# A nanobody interface with bacterial 2-dehydro-3-deoxy-phosphogluconate aldolase

Target aldolase: MSIEKIIGLSPIIPVIVIKDVNDAVPLAKALLAGGIDIMEVTLRTNTALKAIELIAKEVPDMNVGAGTVCNEEDLIEAKKVGAKFVFSPGISKELIEASHIHEITLVPGVATASEVMLAQNNDIFFCKLFPASIVGGIKMLKALGGPFPKMRFCPTGGVNLDNMNEFLELENVLCIGGSWIVPDYMLKNKEFDKITQLCKEGLEKIKE

Starting nanobody: EVQLVESGGGLVQAGGSLRLSCVASGIKIKKHTMAWYRQPPGNERDWVATIIKTETAYADSVKGRFTVSRDNAKNTLYLQMNSLEPEDTATYYCWDKLSRIWGQGTLVTVSS

The site combined the target's N-terminal region, including Ile7, Gly8 and Leu9, with a stretch from Leu168 to Leu174 and the C-terminal helix bearing Lys207. Target Arg152 and Asp37 added charges nearby. The nanobody covered this surface with its three binding loops, CDR1, CDR2 and CDR3. Residues are numbered sequentially along each chain, without an antibody numbering scheme.

All structures and outcomes here were computed, and none was checked by experiment. Each mutant was built on and compared with the parent, meaning the best design up to that point.

## The target's N-terminal region and Arg152

The first mutant, p.Ile52Leu/p.Arg100Lys, was predicted to bind better and became the parent. In CDR2, Leu52 lay against target Ile7 and Leu174, as isoleucine had. In CDR3, Arg100 had only grazed the target, and lysine made no lasting contact. Nearby, binder Thr33 traded its contact with target Gly8 for a hydrogen bond to the Ile7 backbone, while binder Thr50 and Glu55 reached target Ile7 and Ile3, respectively. The loops may have settled more closely against this hydrophobic patch, though neither substitution was tested alone.

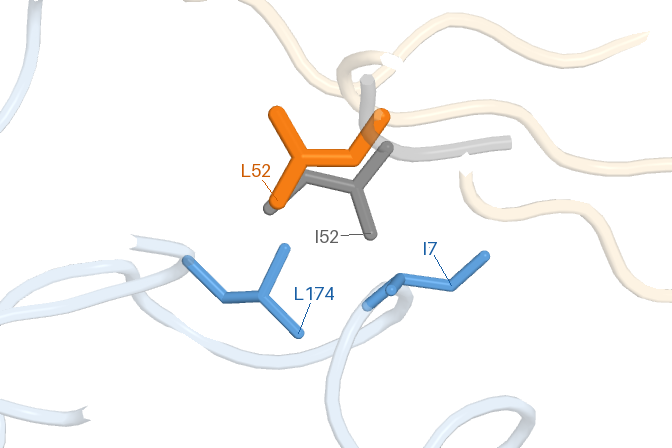
p.Ile52Leu beside target Ile7 and Leu174, with the old side chain in gray, the new one in orange and target residues in blue. These views use one predicted model apiece and draw its polar contacts as dashes; a bond that most other predictions lack is treated as absent in the text.

With p.Thr54Ser/p.Glu55Tyr, predicted binding was reduced. Ser54 kept the hydrogen bond to target Arg152 and also bonded to Glu171. Tyr55 packed against target Glu4, Ile7 and Leu174, but gave up glutamate's salt bridge to Arg152 and its contact with Ile3. CDR1 lost hydrogen bonds too. The new contacts apparently did not cover these losses.

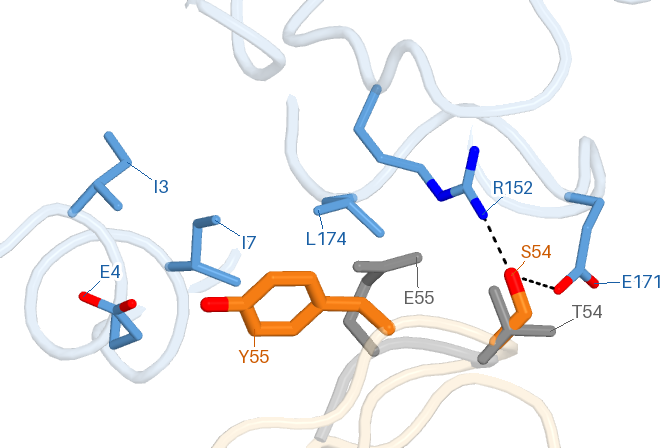
p.Thr54Ser/p.Glu55Tyr with target Ile3, Glu4, Ile7, Arg152, Glu171 and Leu174.

The predicted effect of p.Lys97Tyr was strongly negative, and the complex could no longer be modelled with confidence. In CDR3, Lys97 had lain along target Gly8 and Leu9, hydrogen-bonded to the Gly8 backbone and paired with Asp37. Tyrosine cannot form that salt bridge, which this parent may have depended on.

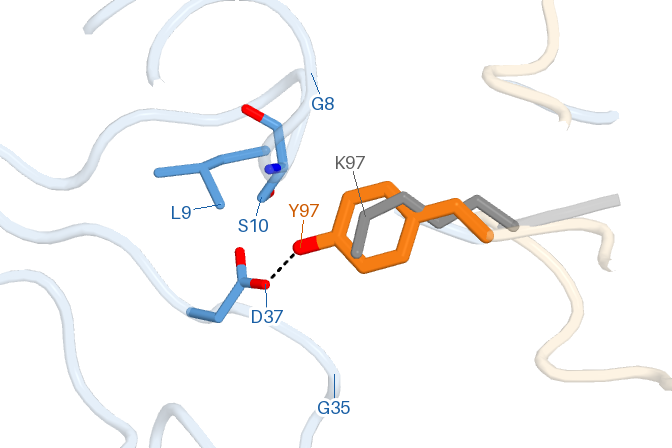
p.Lys97Tyr near target Gly8, Leu9 and Asp37.

Next, p.Glu55Leu was predicted to bind much worse, with no reliable placement on the target. Leucine might seem suited to target Ile3, Ile7 and Leu174, but glutamate had already touched all three while also pairing with Arg152. Hydrophobic character alone did not appear to be enough here.

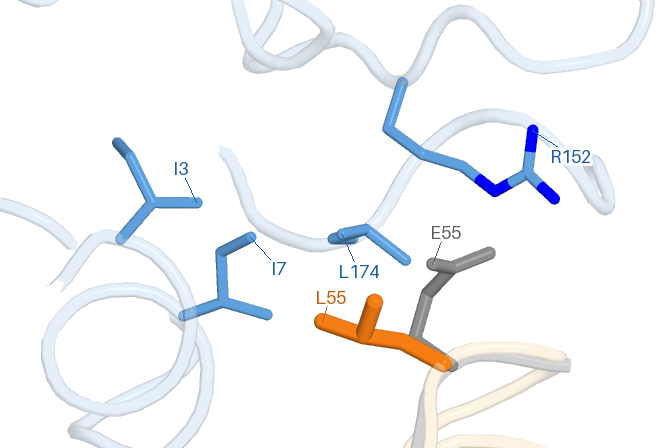
p.Glu55Leu among target Ile3, Ile7, Arg152 and Leu174.

The mutant p.His32Val/p.Ala57Tyr was predicted to be highly deleterious and gave no dependable binding geometry. His32 in CDR1 had rested against target Lys207, and Ala57 in CDR2 against Glu4. Valine may have been too short for the former contact, or tyrosine too bulky for the latter.

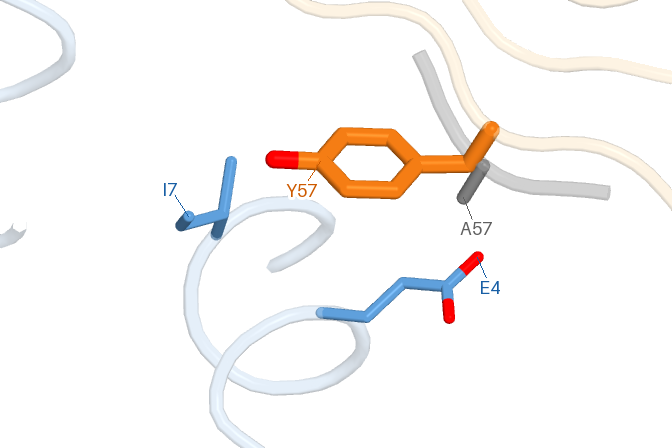
p.Ala57Tyr near target Glu4 and Ile7.

On its own, p.Glu55Tyr reduced predicted binding. The ring touched target Ile7 and Leu174, but the contacts with Ile3 and Arg152 disappeared, as did polar contacts from binder Lys30 and Lys31. This substitution could therefore account for the earlier result with Ser54. Tyrosine did preserve a bound pose where leucine had not, perhaps through its broader packing surface.

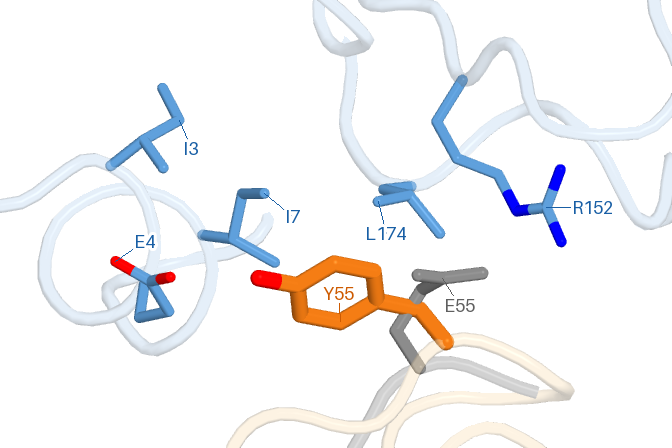
p.Glu55Tyr with target Ile3, Glu4, Ile7, Arg152 and Leu174.

## CDR1, CDR3 and the target's C-terminal end

For p.Thr33Ala/p.Ser99Asn, the predicted effect was positive, and both substitutions were carried forward. Ala33 in CDR1 lost threonine's hydrogen bond to the target Ile7 backbone and only brushed that residue. In CDR3, Ser99 had scarcely reached target Lys207, whereas the longer Asn99 packed against it and formed a hydrogen bond. Binder Lys31 also shifted, releasing target Asn165, Leu168 and Ile206 and bonding to the Glu208 backbone. The asparagine contact is a plausible source of the gain, but it was not isolated.

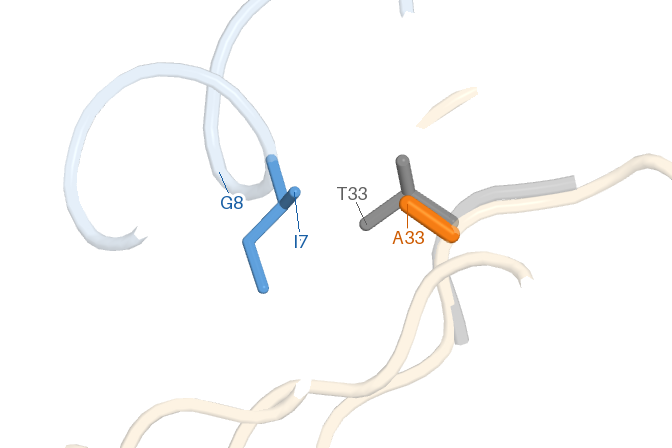
p.Thr33Ala beside target Ile7 and Gly8.

## CDR2 and the target's Leu168–Leu174 stretch

Predicted binding was sharply reduced by p.Glu55Pro/p.Thr56Arg, which left the nanobody's position uncertain. Proline removed the salt bridge to target Arg152 and would restrict the loop's backbone. Arginine put a large cation where Thr56 had only skimmed target Glu4 and Ile7. Either could have disturbed CDR2.

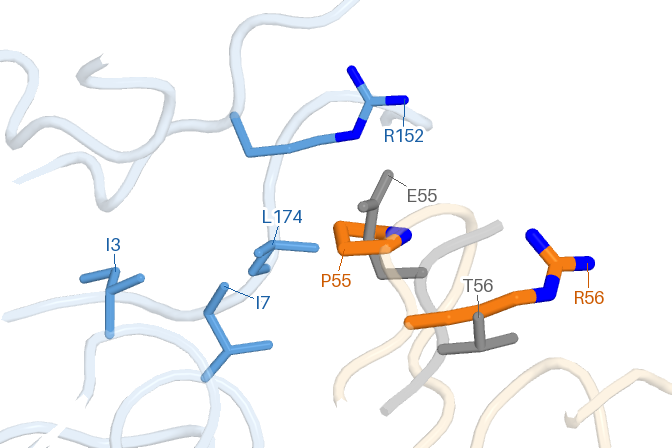
p.Glu55Pro/p.Thr56Arg near target Ile3, Ile7, Arg152 and Leu174.

The charge reversal p.Lys53Glu was predicted to bind far worse, and no convincing complex emerged. Lys53 had packed against target Glu171 and hydrogen-bonded to the backbone of Leu168, Leu170 and Val173. A lysine ammonium group suits such a cluster of carbonyl oxygens. Glutamate cannot donate these bonds and would bring negative charge to an already acidic loop.

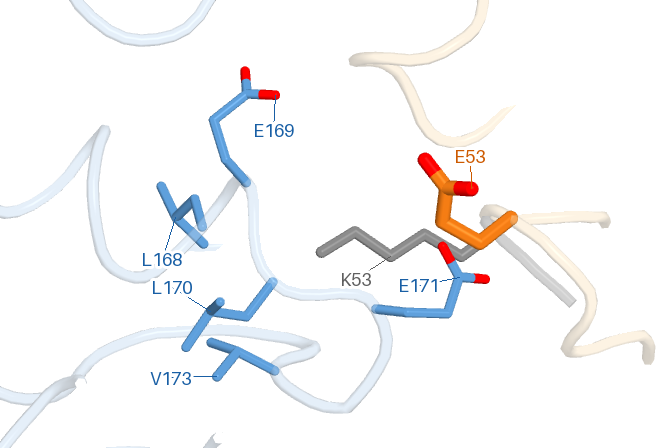
p.Lys53Glu laid onto the parent's pose, with target Leu168, Glu169, Leu170, Glu171 and Val173.

The mutant p.Ala33Gly/p.Lys53Thr/p.Ala57Leu had a large negative predicted effect and could not be placed reliably. Threonine was probably too short to reach the target backbone that Lys53 had held. However, glycine may also have loosened CDR1 near target Ile7, and leucine may have crowded target Glu4.

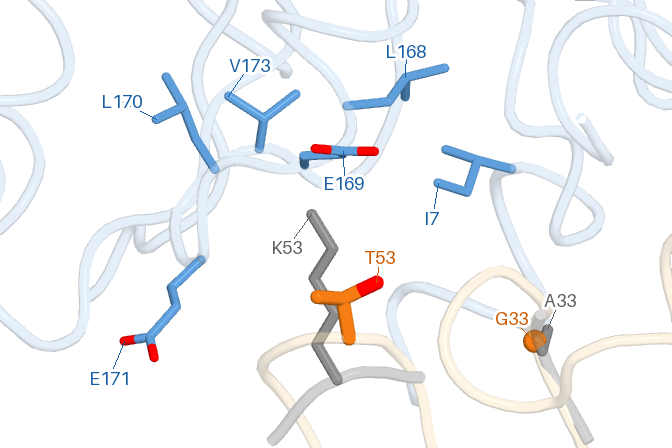
p.Ala33Gly/p.Lys53Thr with target Ile7, Leu168, Leu170, Glu171 and Val173.

## CDR2 and CDR3 across the site

The mutant p.Thr54Ser/p.Glu55Tyr/p.Lys97Tyr was predicted to be beneficial and became the parent. Ser54 again bonded to target Arg152 and Glu171, Tyr55 lay against Ile7 and Leu174, and Tyr97 covered Gly8. The salt bridges to target Arg152 and Asp37 were both gone. Elsewhere, binder Ala33 met target Gly8, framework Trp47 met Glu4, and Lys100 bonded to the Leu9 backbone. Binder Thr50 and Leu52 left target Ile7, and Lys31 let go of Glu208.

The CDR2 pair and Tyr97 had each reduced predicted binding in the earlier parent. Together they may have allowed a shifted fit that no longer needed those salt bridges. Ala33 and Asn99 had also arrived in the meantime, so the different background may have mattered as well.

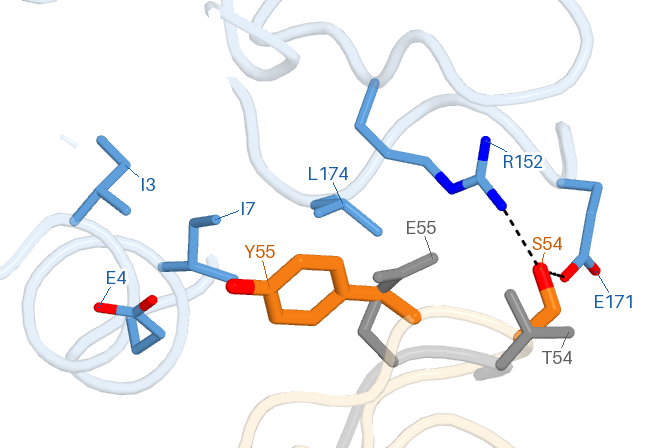
p.Thr54Ser/p.Glu55Tyr with target Ile3, Glu4, Ile7, Arg152, Glu171 and Leu174.

With p.Lys53Gln/p.Tyr55Arg/p.Leu98Arg, predicted binding was greatly reduced and the pose became uncertain. Glutamine lacked lysine's charge for the target's backbone cluster. Arg55 brought a cation near target Arg152, and Arg98 replaced a CDR3 leucine that had packed against target Pro11 and Lys207. Any of these could have been responsible.

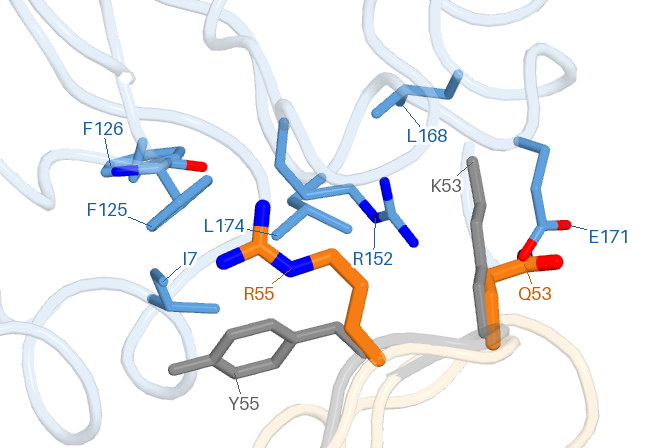
p.Lys53Gln/p.Tyr55Arg laid onto the parent's pose, with target Ile7, Arg152, Leu168, Glu171 and Leu174 among the residues drawn.

The mutant p.Tyr97His/p.Asn99Gly was predicted to bind worse. His97 packed against target Gly8 and Leu9 and added hydrogen bonds to Asp37 and the Gly8 backbone, while binder Lys31 regained its bond to target Glu208. Gly99, however, lost the hydrogen bond to target Lys207, and binder Ala33 and Lys100 lost their contacts with Gly8 and Leu9. A better-connected residue at one position did not ensure a better predicted interface.

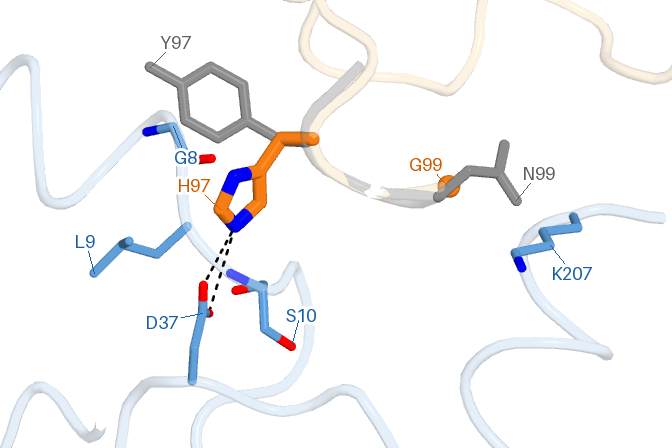
p.Tyr97His/p.Asn99Gly near target Gly8, Leu9, Asp37 and Lys207.

Alone, p.Lys53Thr was predicted to be severely deleterious and yielded no trustworthy complex. This substitution could thus account for the earlier result with Gly33 and Leu57. Since both an acidic and a short neutral replacement had disrupted the model, the backbone of target Leu168, Leu170 and Val173 seemed to call for a long, positively charged hydrogen-bond donor.

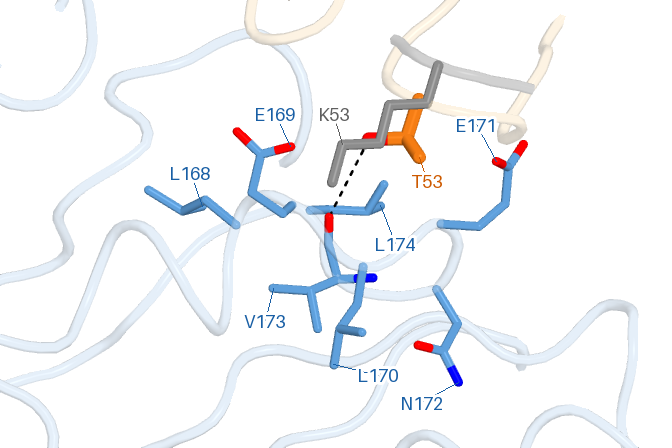
p.Lys53Thr beside the target stretch from Leu168 to Leu174.

## CDR1 and its neighbouring loops

The predicted effect of p.Lys31Tyr/p.Tyr55Asp was negative. In CDR1, Tyr31 still touched target Glu169 but could not keep lysine's salt bridge. Asp55 restored a salt bridge to target Arg152 and touched Ile3 and Ile7, though not Leu174. Binder Thr50 and Leu52 returned to target Ile7 and Leu98 reached Ile206, while the contacts gained earlier by Ala33, Trp47 and Lys100 vanished. This resembled a return to the older fit, which may have suited Tyr97 poorly, although losing Lys31 could equally explain the result.

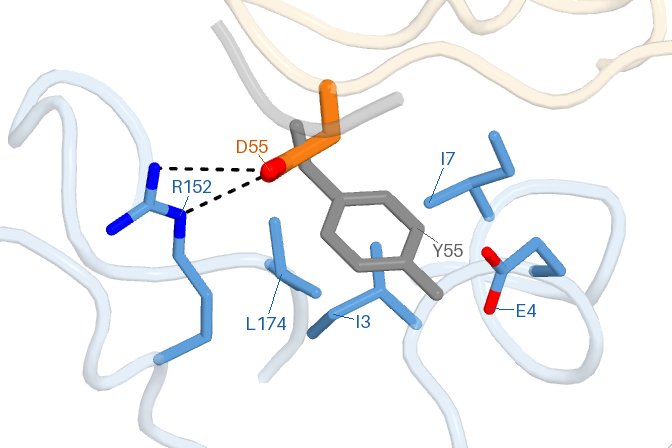
p.Tyr55Asp with target Ile3, Glu4, Ile7, Arg152 and Leu174.

Predicted binding was improved by p.Met34Leu, which was carried forward. Neither side chain made a steady contact with the target, so the contacts do not explain the gain. This CDR1 position usually faces a nanobody's core, and leucine may have supported the loop differently.

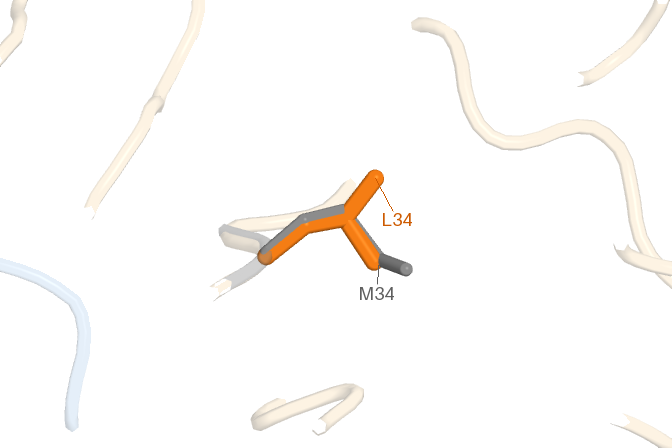
p.Met34Leu, with no target residue close enough to be drawn.

The mutant p.Ala33Tyr/p.Leu98Asp was predicted to bind much worse and had no well-defined pose. Ala33 had sat against target Gly8, probably with little room for a ring. Leu98 had packed against target Pro11, Leu203 and Lys207, a largely hydrophobic setting in which aspartate would be costly to bury. Their separate effects remained unresolved.

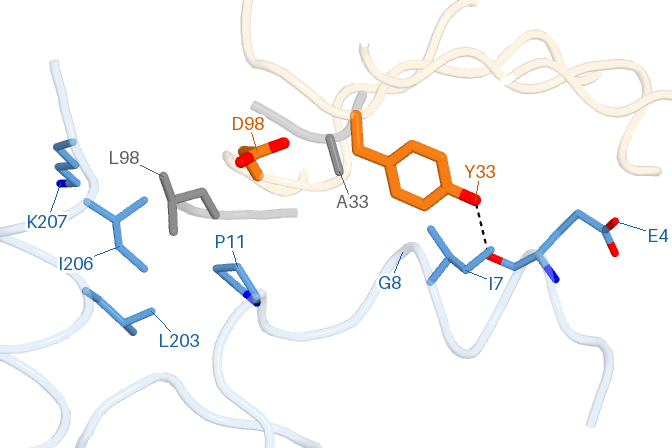
p.Ala33Tyr/p.Leu98Asp near target Ile7, Gly8, Pro11, Leu203 and Lys207.

## What the target wants from a binder

The best design was the p.Met34Leu mutant, which had a confidently modelled interface and was predicted to bind far better than the starting nanobody. In full, it carried p.Thr33Ala/p.Met34Leu/p.Ile52Leu/p.Thr54Ser/p.Glu55Tyr/p.Lys97Tyr/p.Ser99Asn/p.Arg100Lys.

Final nanobody: EVQLVESGGGLVQAGGSLRLSCVASGIKIKKHALAWYRQPPGNERDWVATILKSYTAYADSVKGRFTVSRDNAKNTLYLQMNSLEPEDTATYYCWDYLNKIWGQGTLVTVSS

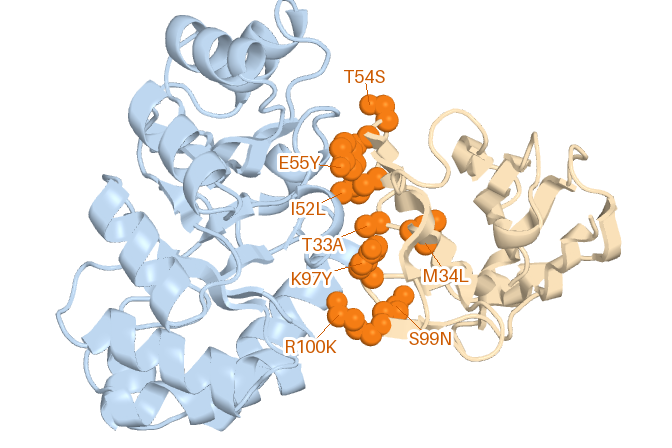
The final complex, with the target in pale blue, the binder in pale orange and side chains that differ from the start as orange spheres.

The predictions most clearly favored lysine at binder position 53, bonding to the backbone of target Leu168, Leu170 and Val173. Beside it, they favored a small hydroxyl side chain at 54 for target Arg152 and Glu171, with Leu52 against Leu174 and Leu34 away from the interface.

Positions 55 and 97 were best treated together. The predictions supported either Glu55 and Lys97, paired with target Arg152 and Asp37, or preferably two tyrosines against the target's Ile7–Leu9 segment and Leu174, in the company of Ser54, Ala33 and Asn99.

With less certainty, because these positions were only changed in combination, they favored Lys31 opposite target Glu169, small residues at 33 and 57 facing Gly8 and Glu4, hydrophobic Leu98 against Pro11 and Leu203, and a hydrogen-bond acceptor at 99 for Lys207. They argued against acidic or short residues at 53, leucine at 55, and exchanging only one of the salt bridges at 55 and 97 for tyrosine. More tentatively, they also disfavored bulk at 33 or 57 and charge at 98.